# Nanobody substitutions against a Pseudomonas carbon storage regulator

The target was the carbon storage regulator of Pseudomonas, a small RNA-binding protein. Its modelled site spanned several strands, neighbouring loops and a short helix near the C-terminus. All structures and effects on binding here were computed rather than measured, and they may be mistaken.

Target sequence: MPLVLTRRSGESLFLHMHPDADQAQLLKKLATTGIEIRLGEITGSQARIHISAPDDISVQREELLWK

Starting nanobody (VHH): DVQLVESGGGLVQAGGSLRVSCAASGRTSSIVSEGWFRQAPGKEREFVAAILVFIGRTYYADSVKGRFTISRDSAKNTVYLQMNSLKPEDTAVYYCAAIALPRKDDYSEDNGYVYWGQGTQVTVSS

Each chain is numbered sequentially, without an antibody numbering scheme. Substituted residues always belong to the binder, and the partners they touch belong to the target. Each design was built on the running best, initially the starting nanobody, and compared with it.

## CDR2 and the middle of CDR3

The first design combined L52W with P102I. Leu52 in CDR2 had packed against the target's Phe14 and Leu65, while Pro102 in CDR3 had grazed His18 and Pro19. Predicted affinity was lower. The variant could not be placed reliably on the target, so neither substitution could be singled out.

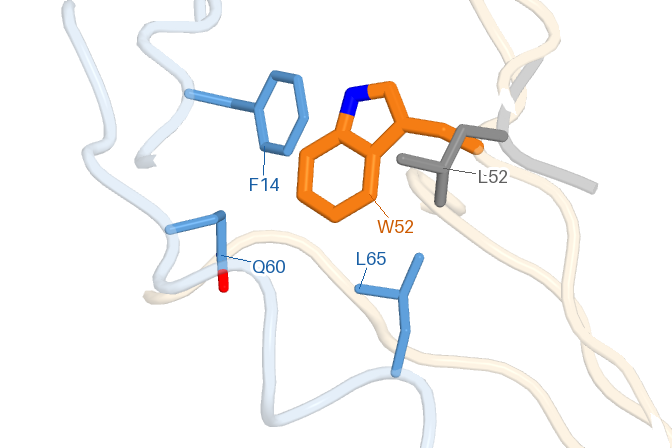
L52W near target Phe14, Gln60 and Leu65, with the old side chain gray, the new one orange and target residues blue. Each close-up shows one of several predicted models, with close polar atoms joined by dashes; the text goes by what most predictions agree on, which may be fewer bonds.

Next, P102L alone replaced that lightly engaged proline. Predicted affinity was essentially unchanged, and the starting nanobody remained the running best. Leu102 merely brushed the target's His18, apparently adding little in this pose.

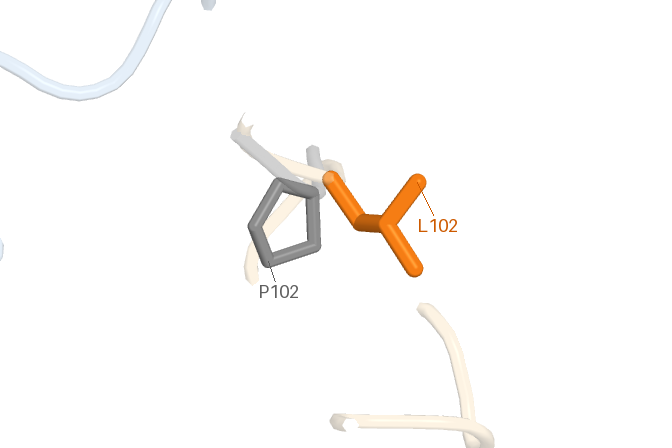
P102L, with no target residue close enough to be drawn.

P102L was then paired with K104F. Besides the proline's light contacts, this put at stake Lys104's packing on the target's His18, Asp55 and Asp56, its salt bridge to Asp56 and its backbone hydrogen bond to Asp20. Predicted affinity was higher, and both substitutions entered the running best.

Phe104 lay in a different spot, against the target's Leu3, Ile51, Ser52, Ala53, Asp55 and Val59, and made backbone-to-backbone hydrogen bonds with Asp55 and Ile57. The backbone of Leu102 now bonded to Ser58. Since P102L alone had been neutral, K104F probably drove the gain, by burying a ring in a largely hydrophobic pocket that would suit a charged lysine poorly.

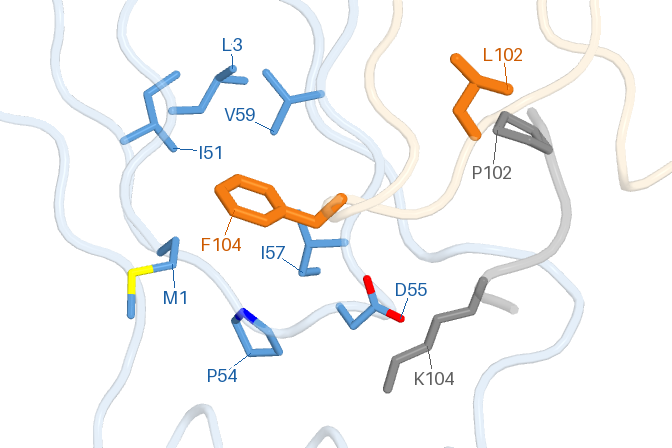
K104F and P102L, with the old binder laid onto the new pose, near target Leu3, Ile51, Asp55, Ile57 and Val59.

The following design carried L102I and Y107L. Leu102 had made its backbone bond to Ser58, while Tyr107 had packed on the target's Leu3 and Leu5 and hydrogen-bonded to Arg61. Predicted affinity was much lower. No dependable pose emerged, leaving no contacts to explain the drop.

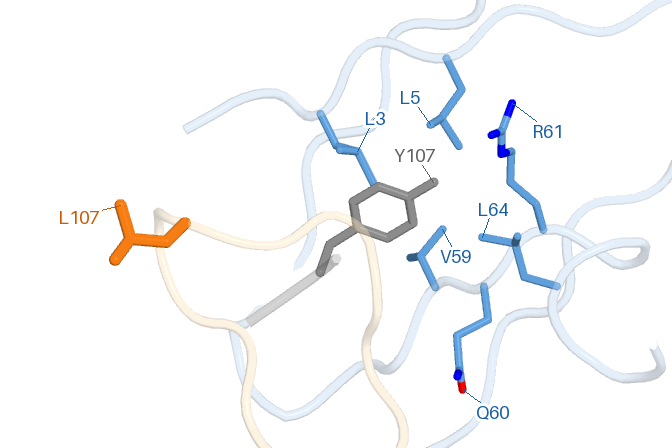
Y107L, laid onto the earlier design's pose, near target Leu3, Leu5, Val59 and Arg61.

L102V shortened the residue whose backbone held the target's Ser58. This gave higher predicted affinity, and valine was carried forward. The Ser58 bond persisted and the binder's Tyr107 gained packing on Val59, although the binder's Ala100 lost a backbone bond to Gln60 and its Arg103 a salt bridge to Asp55. A compact side chain may have let the loop settle better, but the contacts did not establish why.

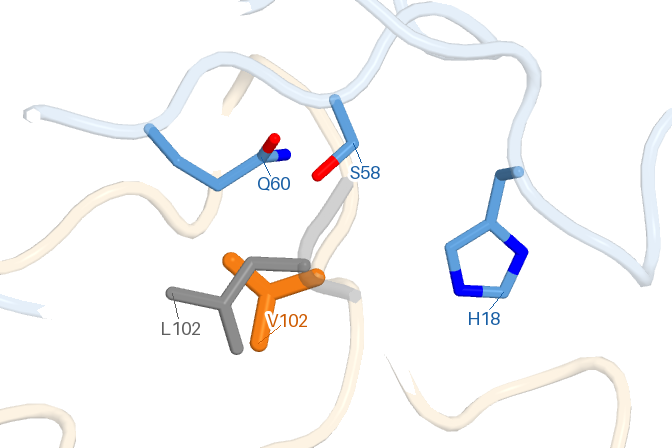
L102V beside target His18, Ser58 and Gln60.

## Around the target's histidines and aspartates

R27K in CDR1 came with F54R in CDR2. Arg27 had formed a salt bridge with the target's Asp20, and Phe54 had rested on His16. The pair left predicted affinity far lower. Lys27 kept the bridge, but Arg54 found no stable partner, and the binder's Val32 and Ser33 lost their contacts with the target's Leu65. Losing the ring on His16 was a plausible cause, though this design could not separate the substitutions.

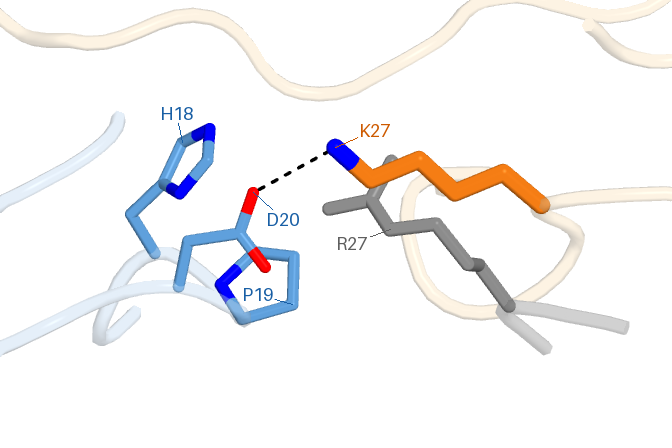
R27K near target His18, Pro19 and Asp20.

D105S changed an aspartate that had packed on the target's Asp55 and bonded to it through the backbone, bringing like charges close together. Predicted affinity came out higher, making this the running best. Ser105 kept the backbone bond and added a further hydrogen bond to Asp55. The likely benefit was the exchange of charge repulsion for a small, neutral donor.

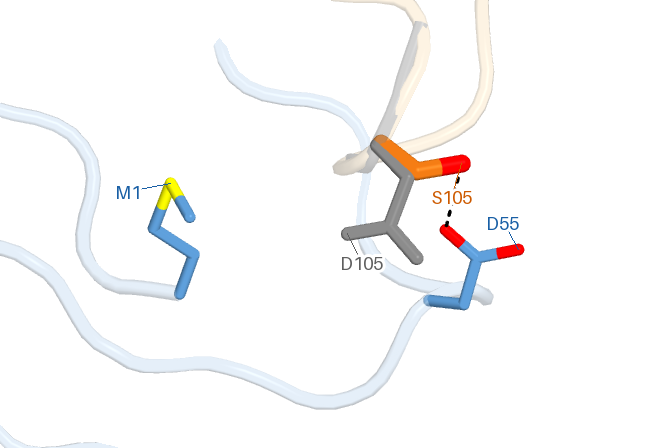
D105S beside target Met1 and Asp55.

## CDR3 along the target's strands and helix

I99F and S105N were introduced together. Ile99 had packed on the target's Leu65, and Ser105 had hydrogen-bonded to Asp55. The design had much lower predicted affinity. Asn105 preserved those bonds, whereas Phe99 lay against Gln60 and Leu64 instead of Leu65. The binder's Ser33 also lost its hydrogen bond to the Leu65 backbone. The bulkier ring may have disturbed the fit against the helix, although a cost from asparagine could not be excluded.

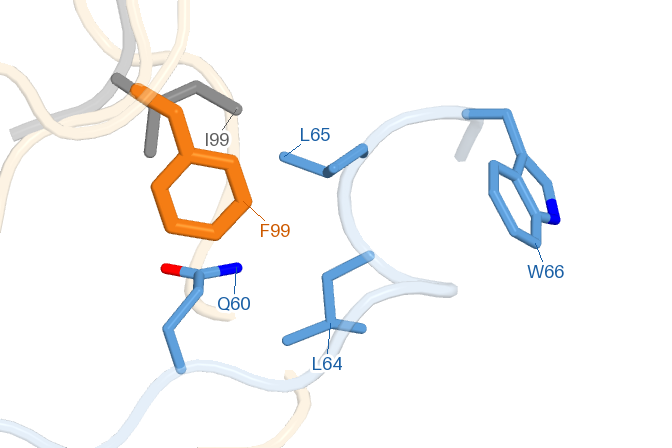
I99F near target Gln60, Leu64, Leu65 and Trp66.

Another design joined F104R to Y107L. Phe104 had filled the pocket around the target's Leu3, Ile51 and Val59, and Tyr107 had also covered Leu3 and Val59. Predicted affinity was sharply lower. Arg104 made no lasting contact, and Leu107 touched only Leu3. A charged side chain would be expected to suit this nonpolar pocket poorly, but either substitution could have contributed.

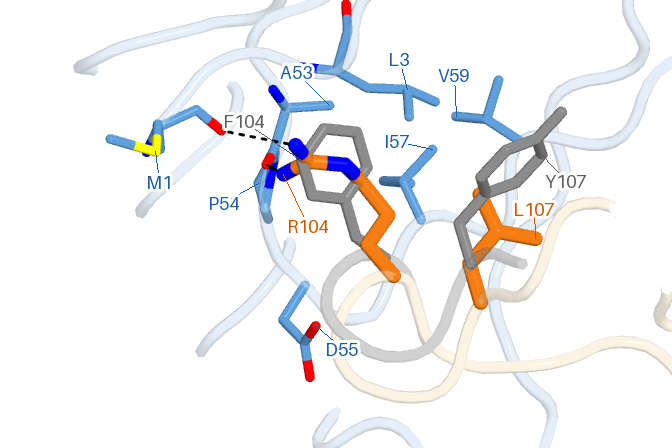
F104R and Y107L near target Leu3, Ala53, Asp55, Ile57 and Val59.

R103D reversed the charge of a residue that had packed on the target's His18 and Asp55 and formed a salt bridge with Asp56. The result was far lower predicted affinity. Asp103 only skimmed His18, and the binder's Phe104 lost contact with the target's Ser52. The acidic loop had lost a positive partner and probably repelled its replacement.

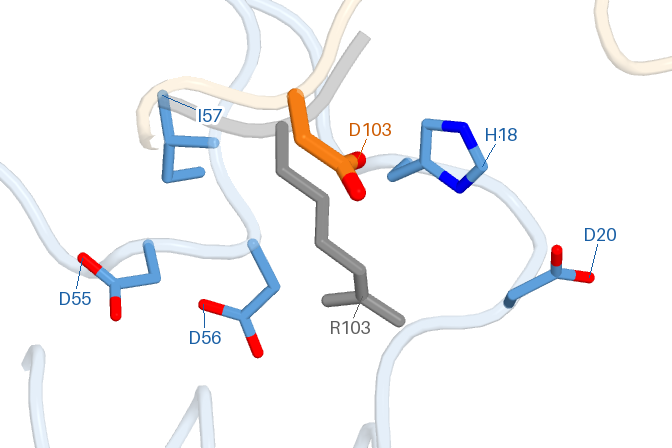
R103D near target His18, Asp20, Asp55 and Asp56.

Y107Q put a flexible amide in place of the ring lying on the target's Leu3 and Val59. Predicted affinity was lower. Gln107 still reached both residues, but the binder's Glu109 stopped packing on Arg61. Glutamine probably covered this nonpolar surface less well than a broad, flat ring.

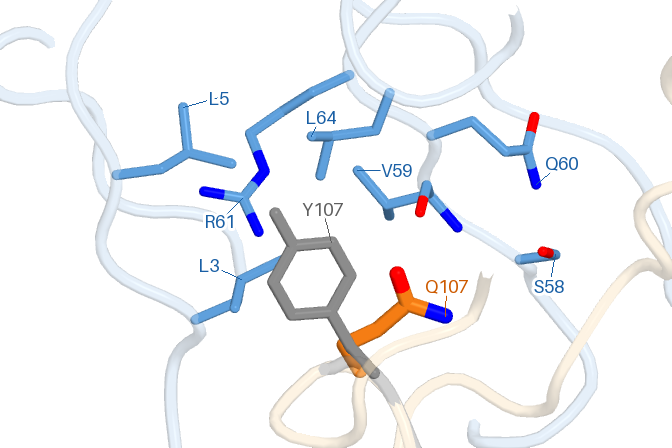
Y107Q near target Leu3, Leu5, Val59 and Arg61.

## The helix face and its neighbouring strands

Y59I in CDR2 accompanied L101I in CDR3. Tyr59 had hydrogen-bonded to the target's Glu62 and packed on Glu62 and Trp66, while Leu101 had touched His16, Pro19 and Ser58. Together they made predicted affinity much lower. Ile101 retained its partners and added His18. Ile59 packed on Leu65 and Trp66 but had no hydroxyl to offer Glu62, and the binder's Val32 and Ser33 let go of Leu65. This pointed toward Y59I, without isolating it.

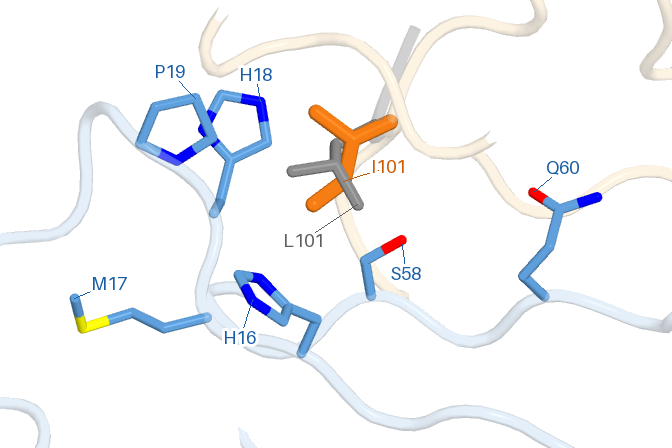
L101I near target His16, His18, Pro19 and Ser58.

L52W was then made alone, enlarging the leucine that touched the target's Phe14 and Leu65. It yielded lower predicted affinity. Trp52 kept both partners and reached Gln60, yet the binder's Val32 and Ser33 lost contacts with Leu65, and its framework Phe47 lost Lys67. The large indole probably shifted the helix out of its earlier fit.

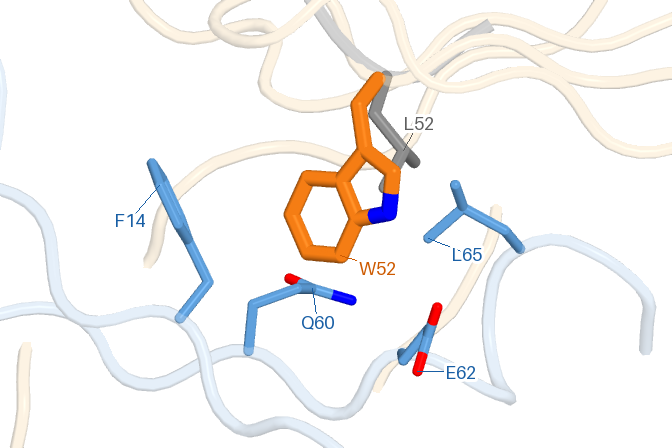
L52W near target Phe14, Gln60, Glu62 and Leu65.

Y107L by itself replaced the ring on the target's Leu3 and Val59 with a branched aliphatic group. Predicted affinity was far lower. Leu107 touched both residues, but the same Leu65 and Lys67 contacts disappeared. This substitution might therefore have explained much of the loss in the paired designs containing it. Since glutamine had cost less, tyrosine's shape or polar tip probably mattered beyond hydrophobicity alone.

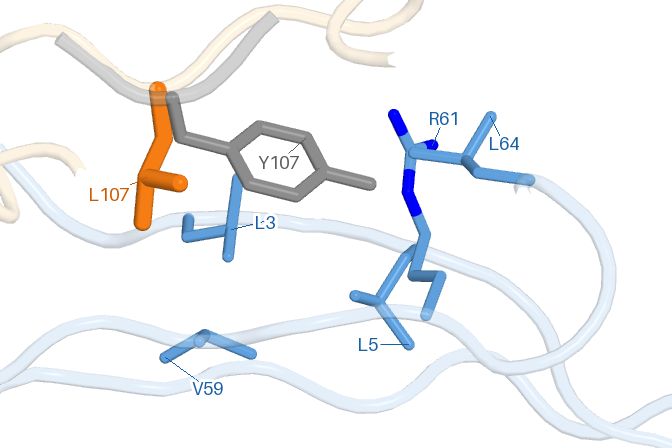
Y107L near target Leu3, Leu5, Val59 and Arg61.

F54G removed the side chain resting on the target's His16. Predicted affinity ended up lower. Gly54 had no consistent contact, and although the binder's Val32 picked up His16, it lost Leu65, as did the Ser33 hydrogen bond. As with arginine here, the missing aromatic packing was a likely cost, and glycine may also have loosened CDR2.

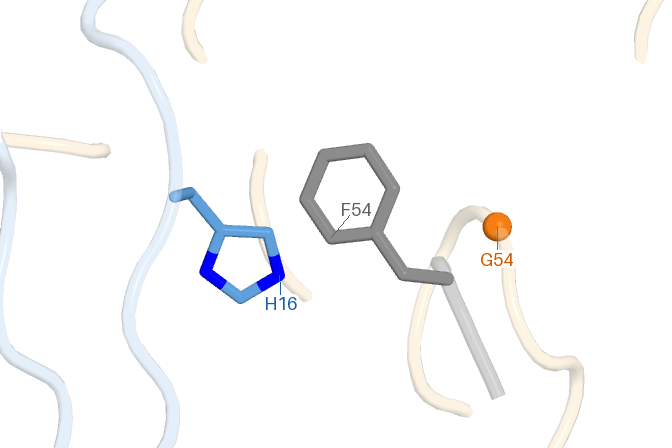
F54G beside target His16.

L52F placed a ring where leucine had met the target's Phe14 and Leu65. Here predicted affinity was lower. Phe52 retained both partners, but the binder's Val32, Ser33 and Phe47 lost the same contacts as with tryptophan. Both results suggested that this space fitted leucine better than a bulkier aromatic group.

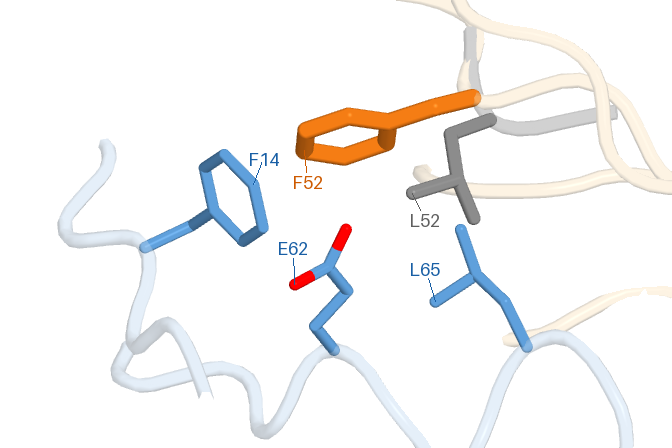
L52F near target Phe14, Glu62 and Leu65.

## The whole interface

The best design overall carried P102V, K104F and D105S. Its predicted affinity was much higher than the starting nanobody's, and its interface was modelled with confidence.

Final sequence: DVQLVESGGGLVQAGGSLRVSCAASGRTSSIVSEGWFRQAPGKEREFVAAILVFIGRTYYADSVKGRFTISRDSAKNTVYLQMNSLKPEDTAVYYCAAIALVRFSDYSEDNGYVYWGQGTQVTVSS

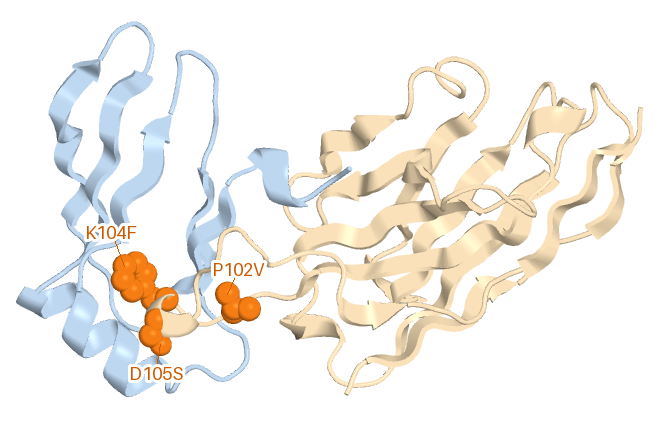
The final complex, with the target pale blue, the binder pale orange and side chains differing from the start as orange spheres.

In CDR3, the predictions favored phenylalanine at 104 for the target's Leu3, Ile51 and Val59 pocket, with tyrosine at 107 covering the adjacent surface. Facing the target's Asp55 and Asp56, they favored a positive arginine at 103 and a small, neutral serine at 105. Compact valine did best at 102, where the backbone bonded to the target's Ser58.

In CDR2, they favored leucine at 52 against the target's Phe14 and Leu65, and phenylalanine at 54 on His16. Support for keeping the binder's Tyr59 and Ile99 against the helix was weaker, since both were changed only in pairs.

The predictions argued against acidic residues facing the aspartates, aromatic bulk at 52, and removing the rings at 54 or 107. Many designs with lower predicted affinity also lost the bond from the binder's Ser33 to the target's Leu65 backbone, so that bond appeared worth preserving even when a substitution lay elsewhere.